The target was a TetR-like C-terminal domain-containing protein from Streptococcus agalactiae.

Target sequence: LYEEVILKEMLSYMYTNKEIIKSFVCFFPNIYNIIKDYIKGMIIHSDIPDLEKQLETAYQIPYSFALDIYISTIESIILNWIDNDFTEEPEEIAKYITSVVRI

Starting nanobody, numbered sequentially along the chain: QVQLVESGGRLVQTGGSLRLSCAASGDTSYLKSMGWFRQAPGKEREFVAAIRLKYGSTYYADSVAGRFTISRDNAKNTVALQMNSLKPEDTAIYYCAALAMRSYDDPKVYWGQGTQVTVSS

The two are predicted to dock like this:
Amino acid sequence: LYEEVILKEMLSYMYTNKEIIKSFVCFFPNIYNIIKDYIKGMIIHSDIPDLEKQLETAYQIPYSFALDIYISTIESIILNWIDNDFTEEPEEIAKYITSVVRI
Amino acid sequence: QVQLVESGGRLVQTGGSLRLSCAASGDTSYLKSMGWFRQAPGKEREFVAAIRLKYGSTYYADSVAGRFTISRDNAKNTVALQMNSLKPEDTAIYYCAALAMRSYDDPKVYWGQGTQVTVSS
């Protein structure tokens, strides 16, 4: 529930700004690091209840490893979306994310 | 490694037109975008135009929108900049640029040597 809200907010923000993002990725490659930092920040500073426990339960490995996998998977899906010119609607990308990373 | 060679810069009159060309050679399989920057004397290099090579989306600085058109040649790793309605403030060295990226952690921007465009009154 909290995950869905945070994903929707994050994806909608990027989608609203997609033409600016697409123009910056042409020659300003540091934009990818800014996007990754944004994604990580939204997840880590979220109010997802008991995130550490949920990740350890879902992945069955210690929190630090589970968090890295969770964030990296979300980043990979979103960066692919950007590289393909935001073809999918944000709701579709949210569905891809929740289908792969269940917590 | 990618090498970029610009051509087409010359002296033109205000209101005139000019077409710049840039050919990319070398290891071109990871090129994601190409485009043009310019640098006038005493000013910082500024963005002019870009094209994303996969889908062909184009982007322009506000100062040139509607007057300049970037295009690509599908067969030759070549981009062109058609410059119409030229103004004295378009006078600059025009640099071709290309972004190559094998992964999001390893971007490389390559630059050409530049071609001089001079617009006289």

All structures and binding effects described here were computed, not measured.

## Variant 1: Y59->W + Y104->G

The first variant changed two binder tyrosines. Y59, in CDR2, lay against target K22, S23 and C26. Y104, in CDR3, touched target Y32 and L79 and made a hydrogen bond to the L79 backbone.

Predicted affinity fell sharply, and the starting design remained the baseline. The variant could not be placed on the target with confidence. Tryptophan may have been too bulky at 59, or glycine may have stripped away useful contact and loosened CDR3, but the paired swaps could not be judged separately.

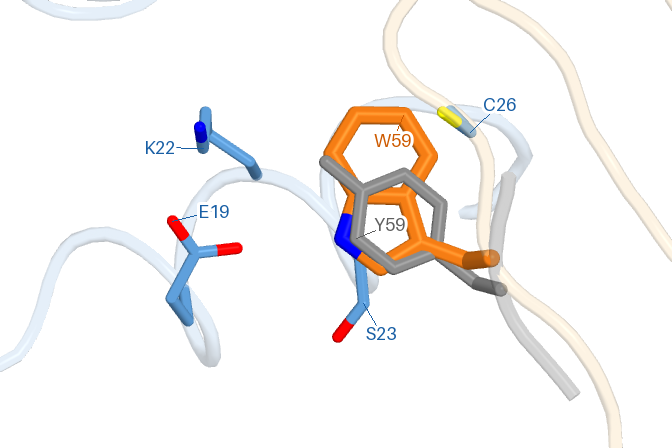
Y59->W is shown near target E19, K22, S23 and C26, with the old side chain in gray, the new one in orange and target residues in blue. Here and below, any dashes link polar atoms that lie close in one sampled model; the text follows the consensus of the predictions, so the two can differ.

## Variant 2: Y104->H

This swap changed only binder position 104, where tyrosine met target Y32 and L79 and bonded to the backbone of the latter.

The variant was predicted to bind better and became the baseline. H104 kept contact with Y32 and L79 and traded the backbone hydrogen bond for one to target D83. Elsewhere, binder K32 and R52 lost their salt bridges to D83, while binder S57 and Y59 gained hydrogen bonds to target K22 and E19. A compact ring with polar nitrogens probably suited a site with hydrophobic residues next to a carboxylate, although the wider rearrangement may also have contributed.

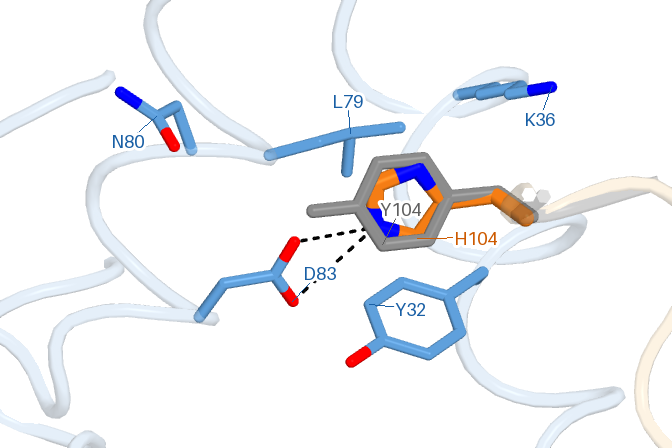
Y104->H is shown with target Y32, K36, L79, N80 and D83.

## Variant 3: L99->N

In the new baseline, L99 in the binder's CDR3 rested against target C26. The swap replaced it with a polar side chain of similar size.

Predicted affinity was essentially unchanged, and leucine was kept. N99 formed hydrogen bonds to the backbone of target V25 and C26. Binder R52 gained a bond to the target's I82 backbone but left V25, and binder Y59 lost touch with C26. The new polar bonds plausibly did no more than repay the lost nonpolar contact and the cost of taking an amide out of water.

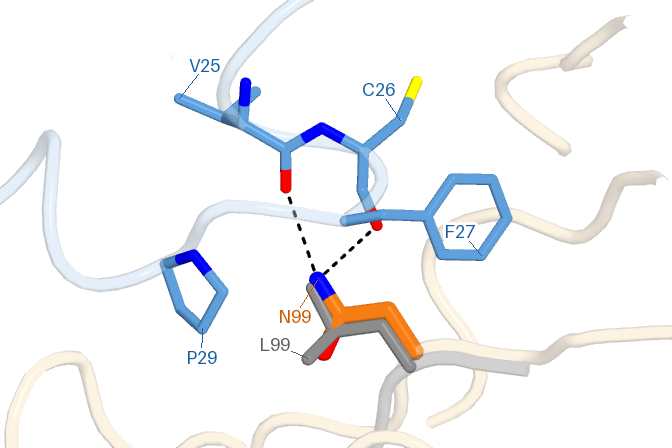
L99->N is shown beside target V25, C26, F27 and P29.

## Variant 4: P107->W

Further along CDR3, binder P107 touched target P29. Here the small proline ring gave way to the largest aromatic side chain.

The modelled interface improved, and W107 joined H104 in the baseline. Tryptophan preserved the contact with P29 and extended it to target N30, while binder R52 lost its contact with V25. Aromatic faces stack well on proline rings, and the broad indole probably covered more of this helical surface than proline could.

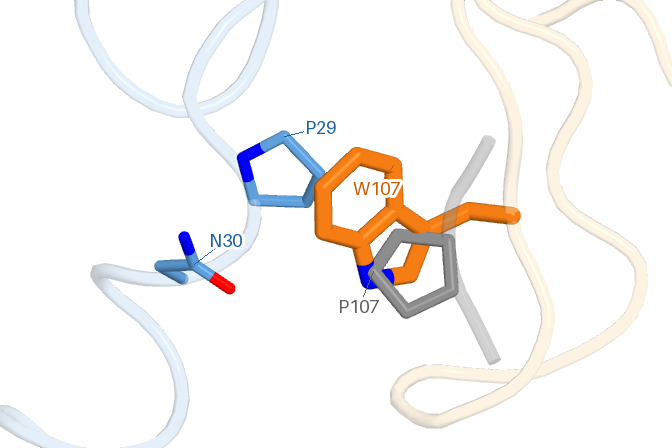
P107->W is shown next to target P29 and N30.

## Variant 5: K54->N

Binder K54, in CDR2, donated a hydrogen bond to target N84. Asparagine offered a shorter, uncharged side chain that could also form such bonds.

The variant was predicted to bind about as well as the baseline, which retained lysine. N54 made no lasting contact with the target, so the original bond appeared to be worth little. A flexible lysine can often bond to water about as favorably as to a partner protein.

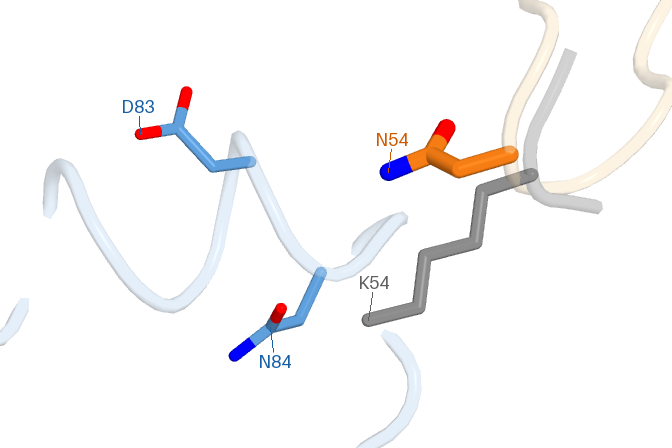
K54->N is shown with target D83 and N84.

## Variant 6: Y59->N

By this stage, binder Y59 made a hydrogen bond to target E19 as well as lying along K22, S23 and C26. This time it was changed on its own.

The modelled interface deteriorated severely, and the swap was discarded. N59 touched only S23, and binder R52 lost contact with K22. Asparagine was apparently too short to replace either part of tyrosine: the ring that covered the helix or the hydroxyl that reached E19.

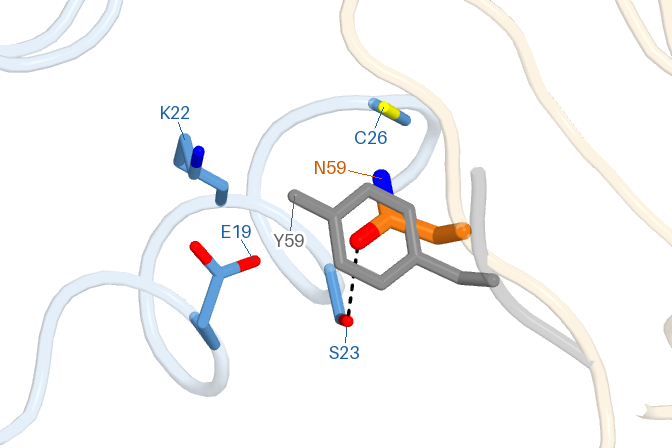
Y59->N is shown against target E19, K22, S23 and C26.

## Variant 7: S33->T + W107->F

Binder S33, in CDR1, sat against target C26 and made a hydrogen bond to its backbone, while binder W107 covered target P29 and N30. Both swaps were chemically conservative.

Together they were expected to reduce affinity greatly, and neither was kept. No reliable binding arrangement emerged. The extra methyl group of threonine might have crowded a close backbone contact, or phenylalanine might have covered too little of the target, but neither swap was tested alone.

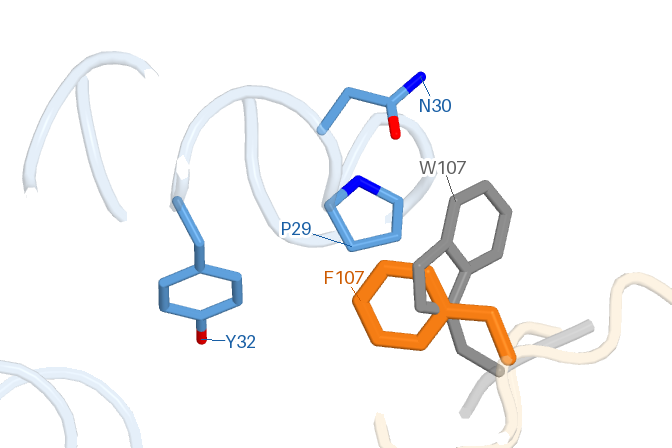
W107->F is shown near target P29, N30 and Y32, with the variant laid onto the earlier design's pose.

## Variant 8: S33->K

Next, a long, positively charged lysine took the place of binder S33, the serine that touched target C26 and bonded to its backbone.

Predicted affinity again fell steeply, leaving the baseline as it was. The position of this variant on the target was uncertain, so there were no dependable contacts to inspect. Serine's close approach to the backbone suggested a confined site, with little room for lysine and no obvious partner for its charge.

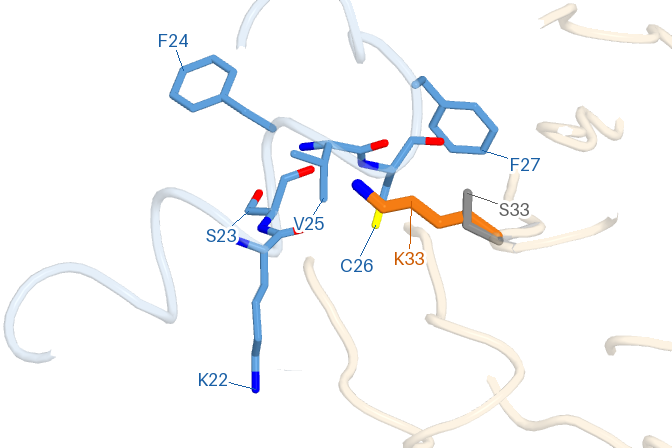
S33->K is shown beside target K22, S23, F24, V25, C26 and F27, with the variant laid onto the earlier design's pose.

## Variant 9: Y59->E

This variant put a negative charge at binder position 59, where tyrosine bonded to target E19 and touched K22, S23 and C26.

It was predicted to bind worse, and tyrosine stayed. E59 still met K22 and S23 but no longer C26, and its carboxylate lay close to that of E19. Binder Y55 also lost contact with target D85, as did binder L99 with C26. Repulsion from E19 probably added to the cost of removing the aromatic ring.

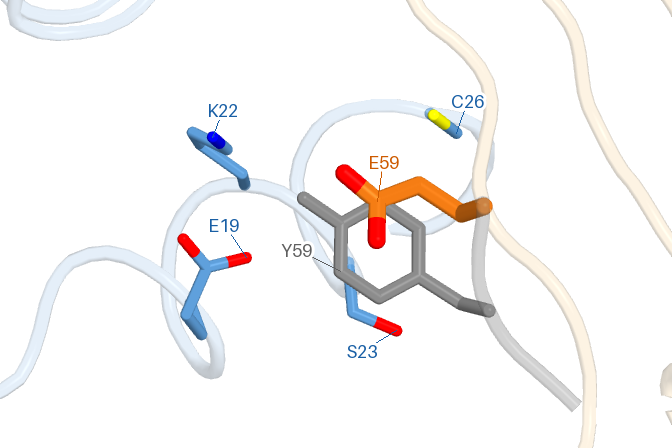
Y59->E is shown with target E19, K22, S23 and C26.

## Variant 10: Y59->R

Arginine brought the opposite charge to the same site, again replacing the binder tyrosine that spanned target E19, K22, S23 and C26.

This swap was also expected to reduce affinity and was not adopted. R59 formed a salt bridge with E19 and touched K22 and S23, but it left C26 and placed its charge near that of K22. Binder R52 regained a salt bridge to target D83 while losing contact with K22. With E19 and K22 on neighboring turns of a helix, either charge risked repulsion, which neutral tyrosine presumably avoided.

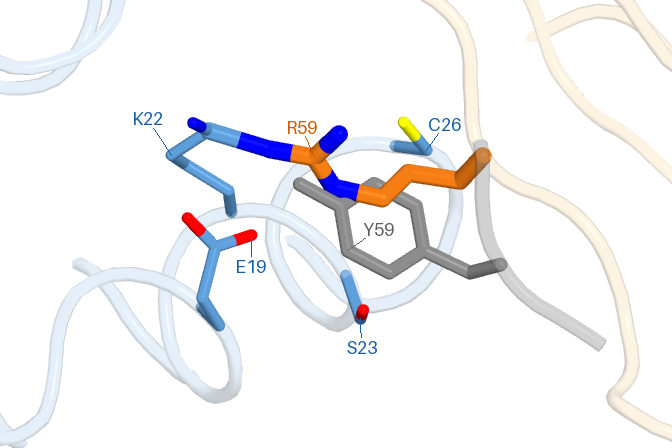
Y59->R is shown among target E19, K22, S23 and C26.

## Variant 11: Y55->F + L99->M

Binder Y55, in CDR2, lay against target N84 and D85, and binder L99 now touched both C26 and P29. The swaps removed a hydroxyl from the first and gave the second a longer, unbranched chain.

Predicted affinity rose, and both swaps were carried into the baseline. F55 and M99 met the same target residues as their predecessors, while binder Y59 lost contact with C26, so the contacts did not explain the gain. Methionine may have fitted more snugly, or the ring at 55 may have sat better without its hydroxyl. Neither swap could be credited individually.

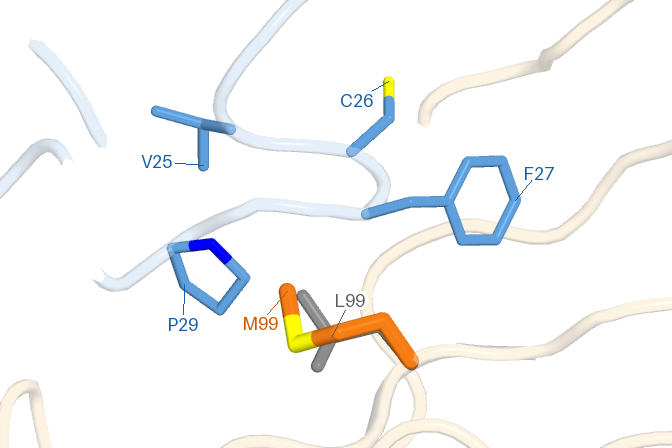
L99->M is shown with target V25, C26, F27 and P29.

## Variant 12: R52->E

Binder R52, in CDR2, touched target K22, C26 and D85, made a hydrogen bond to the I82 backbone and formed a salt bridge with D85. The swap reversed its charge.

The modelled interface deteriorated, so arginine was retained. E52 only grazed C26. Hydrogen bonds from binder K54, S57 and Y59 to target N84, K22 and E19, respectively, also disappeared, although Y59 gained contact with C26 and binder M99 with F27. Glutamate could neither pair with D85 nor donate a bond to the backbone, and the spreading losses suggested that arginine helped seat the whole of CDR2.

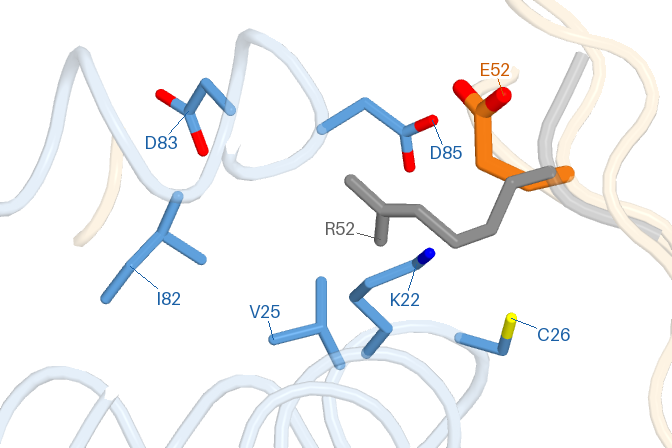
R52->E is shown with target K22, V25, C26, I82, D83 and D85.

## Variant 13: S33->D

Aspartate, short but negatively charged, replaced binder S33 at its contact with target C26 and that residue's backbone.

The variant was predicted to bind much worse and was dropped. D33 touched C26 and F27 and bonded to the backbone of F27 instead. Binder Y59 and M99 picked up contacts with C26 and F27, but binder F47 lost F27, A50 lost C26 and R52 lost K22. A carboxylate was probably costly to bury in this nonpolar patch. Like the lysine result, this pointed to a site suited to a very small, neutral residue.

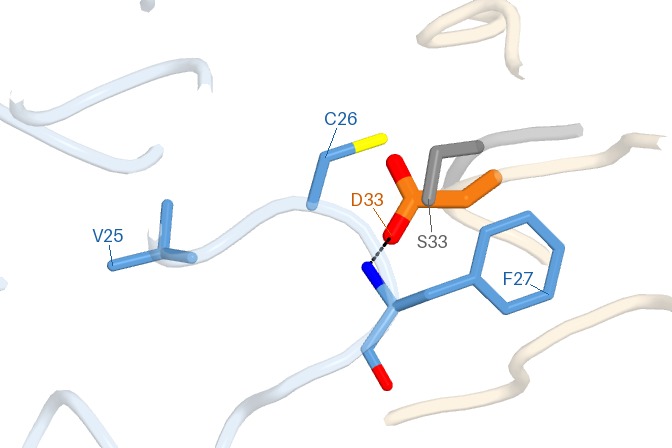
S33->D is shown next to target V25, C26 and F27.

## Variant 14: W107->Q

Binder W107, whose indole lay over target P29 and N30, was exchanged for a flexible, polar glutamine.

Predicted affinity fell, and the baseline kept tryptophan. Q107 touched target Y32 in place of both former partners. Binder M99 shifted from P29 to F27, and binder F47 lost contact with F27. Since tryptophan had also outperformed proline, a broad, flat surface seemed to be what this position rewarded.

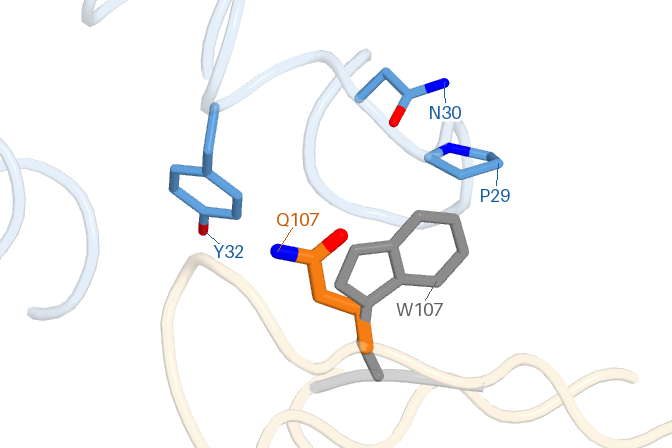
W107->Q is shown near target P29, N30 and Y32.

## Variant 15: R52->K + F55->I

These CDR2 swaps preserved the charge at binder position 52 and the nonpolar character at 55. R52 had touched target K22 and C26, bonded to the I82 backbone and paired with D85, while F55 had covered N84 and D85.

The combination was expected to reduce affinity and was set aside. K52 kept the D85 salt bridge and C26 contact but bonded to the backbone of K22 instead of I82, and I55 touched only D85. Binder K54, S57 and Y59 lost the same hydrogen bonds as with R52->E, and some nonpolar contacts appeared around target C26, F27 and F28. Arginine's forked, hydrogen-bonding tip may have mattered beyond its charge, though the missing ring at 55 could also have been responsible.

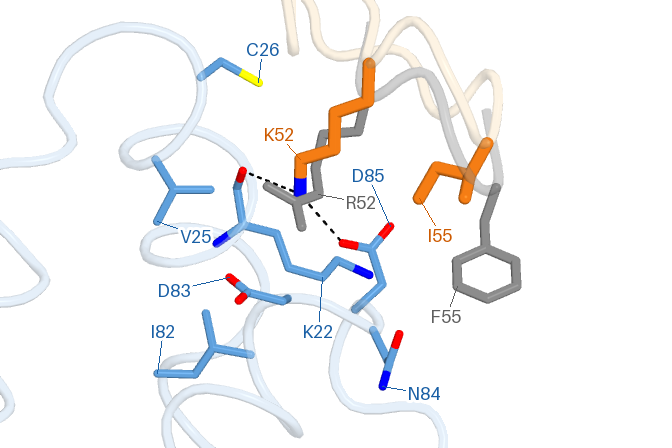
R52->K + F55->I is shown with target K22, V25, C26, I82, D83, N84 and D85.

## Variant 16: Y59->D

In the current baseline, binder Y59 lay along target E19, K22 and S23 and made hydrogen bonds to E19 and K22. The swap substituted a short acidic side chain.

The variant was predicted to bind worse, and the baseline stood. D59 touched only S23, forming a hydrogen bond there. Binder S57 lost its bond to K22, while binder R52 lost its bond to the I82 backbone and lay near the like charge of K22. As with asparagine, a short side chain seemed unable to span this stretch of helix.

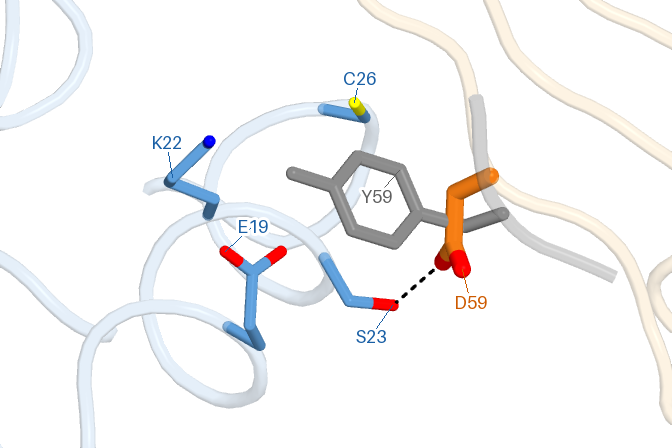
Y59->D is shown beside target E19, K22, S23 and C26.

## The resulting design

The best design was variant 11, which differed from the start by Y55->F + L99->M + Y104->H + P107->W. It was predicted to bind far better than the starting nanobody, and its interface was modelled with confidence.

Final sequence: QVQLVESGGRLVQTGGSLRLSCAASGDTSYLKSMGWFRQAPGKEREFVAAIRLKFGSTYYADSVAGRFTISRDNAKNTVALQMNSLKPEDTAIYYCAAMAMRSHDDWKVYWGQGTQVTVSS

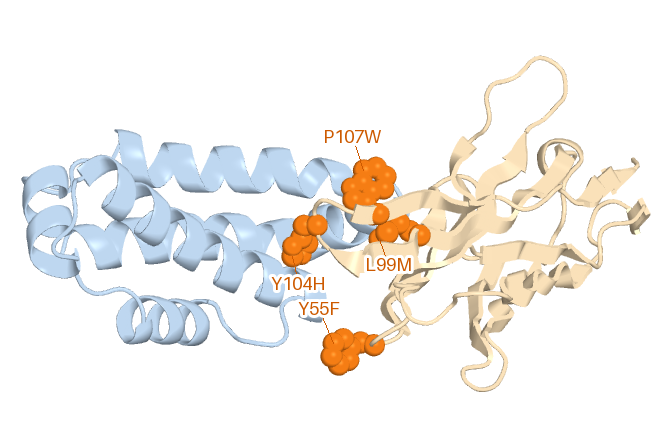
The whole final complex is shown with the target in pale blue, the binder in pale orange and side chains that differ from the start as orange spheres.

## What the target wanted from a binder

The predictions favored a close, mostly nonpolar fit around target C26, F27 and P29. Binder F37, F47, A50, A97 and V109 gathered around F27, although none was varied. Binder position 33 called for a small, neutral serine against the C26 backbone, and 107 for a broad tryptophan over P29 and N30.

Around that core, the models preferred tyrosine at binder position 59 to span target E19, K22 and S23, arginine at 52 to reach D85 and the I82 backbone, and histidine at 104 to meet Y32, L79 and D83. F55 and M99 were favored as a pair, while 54 and 99 each tolerated asparagine.

The changes to avoid, by these predictions, were charged residues at binder position 33, short or charged ones at 59, charge reversal at 52 and glutamine in place of the ring at 107. A new hydrogen bond or salt bridge was not enough to raise predicted affinity when it came at the expense of the surrounding fit.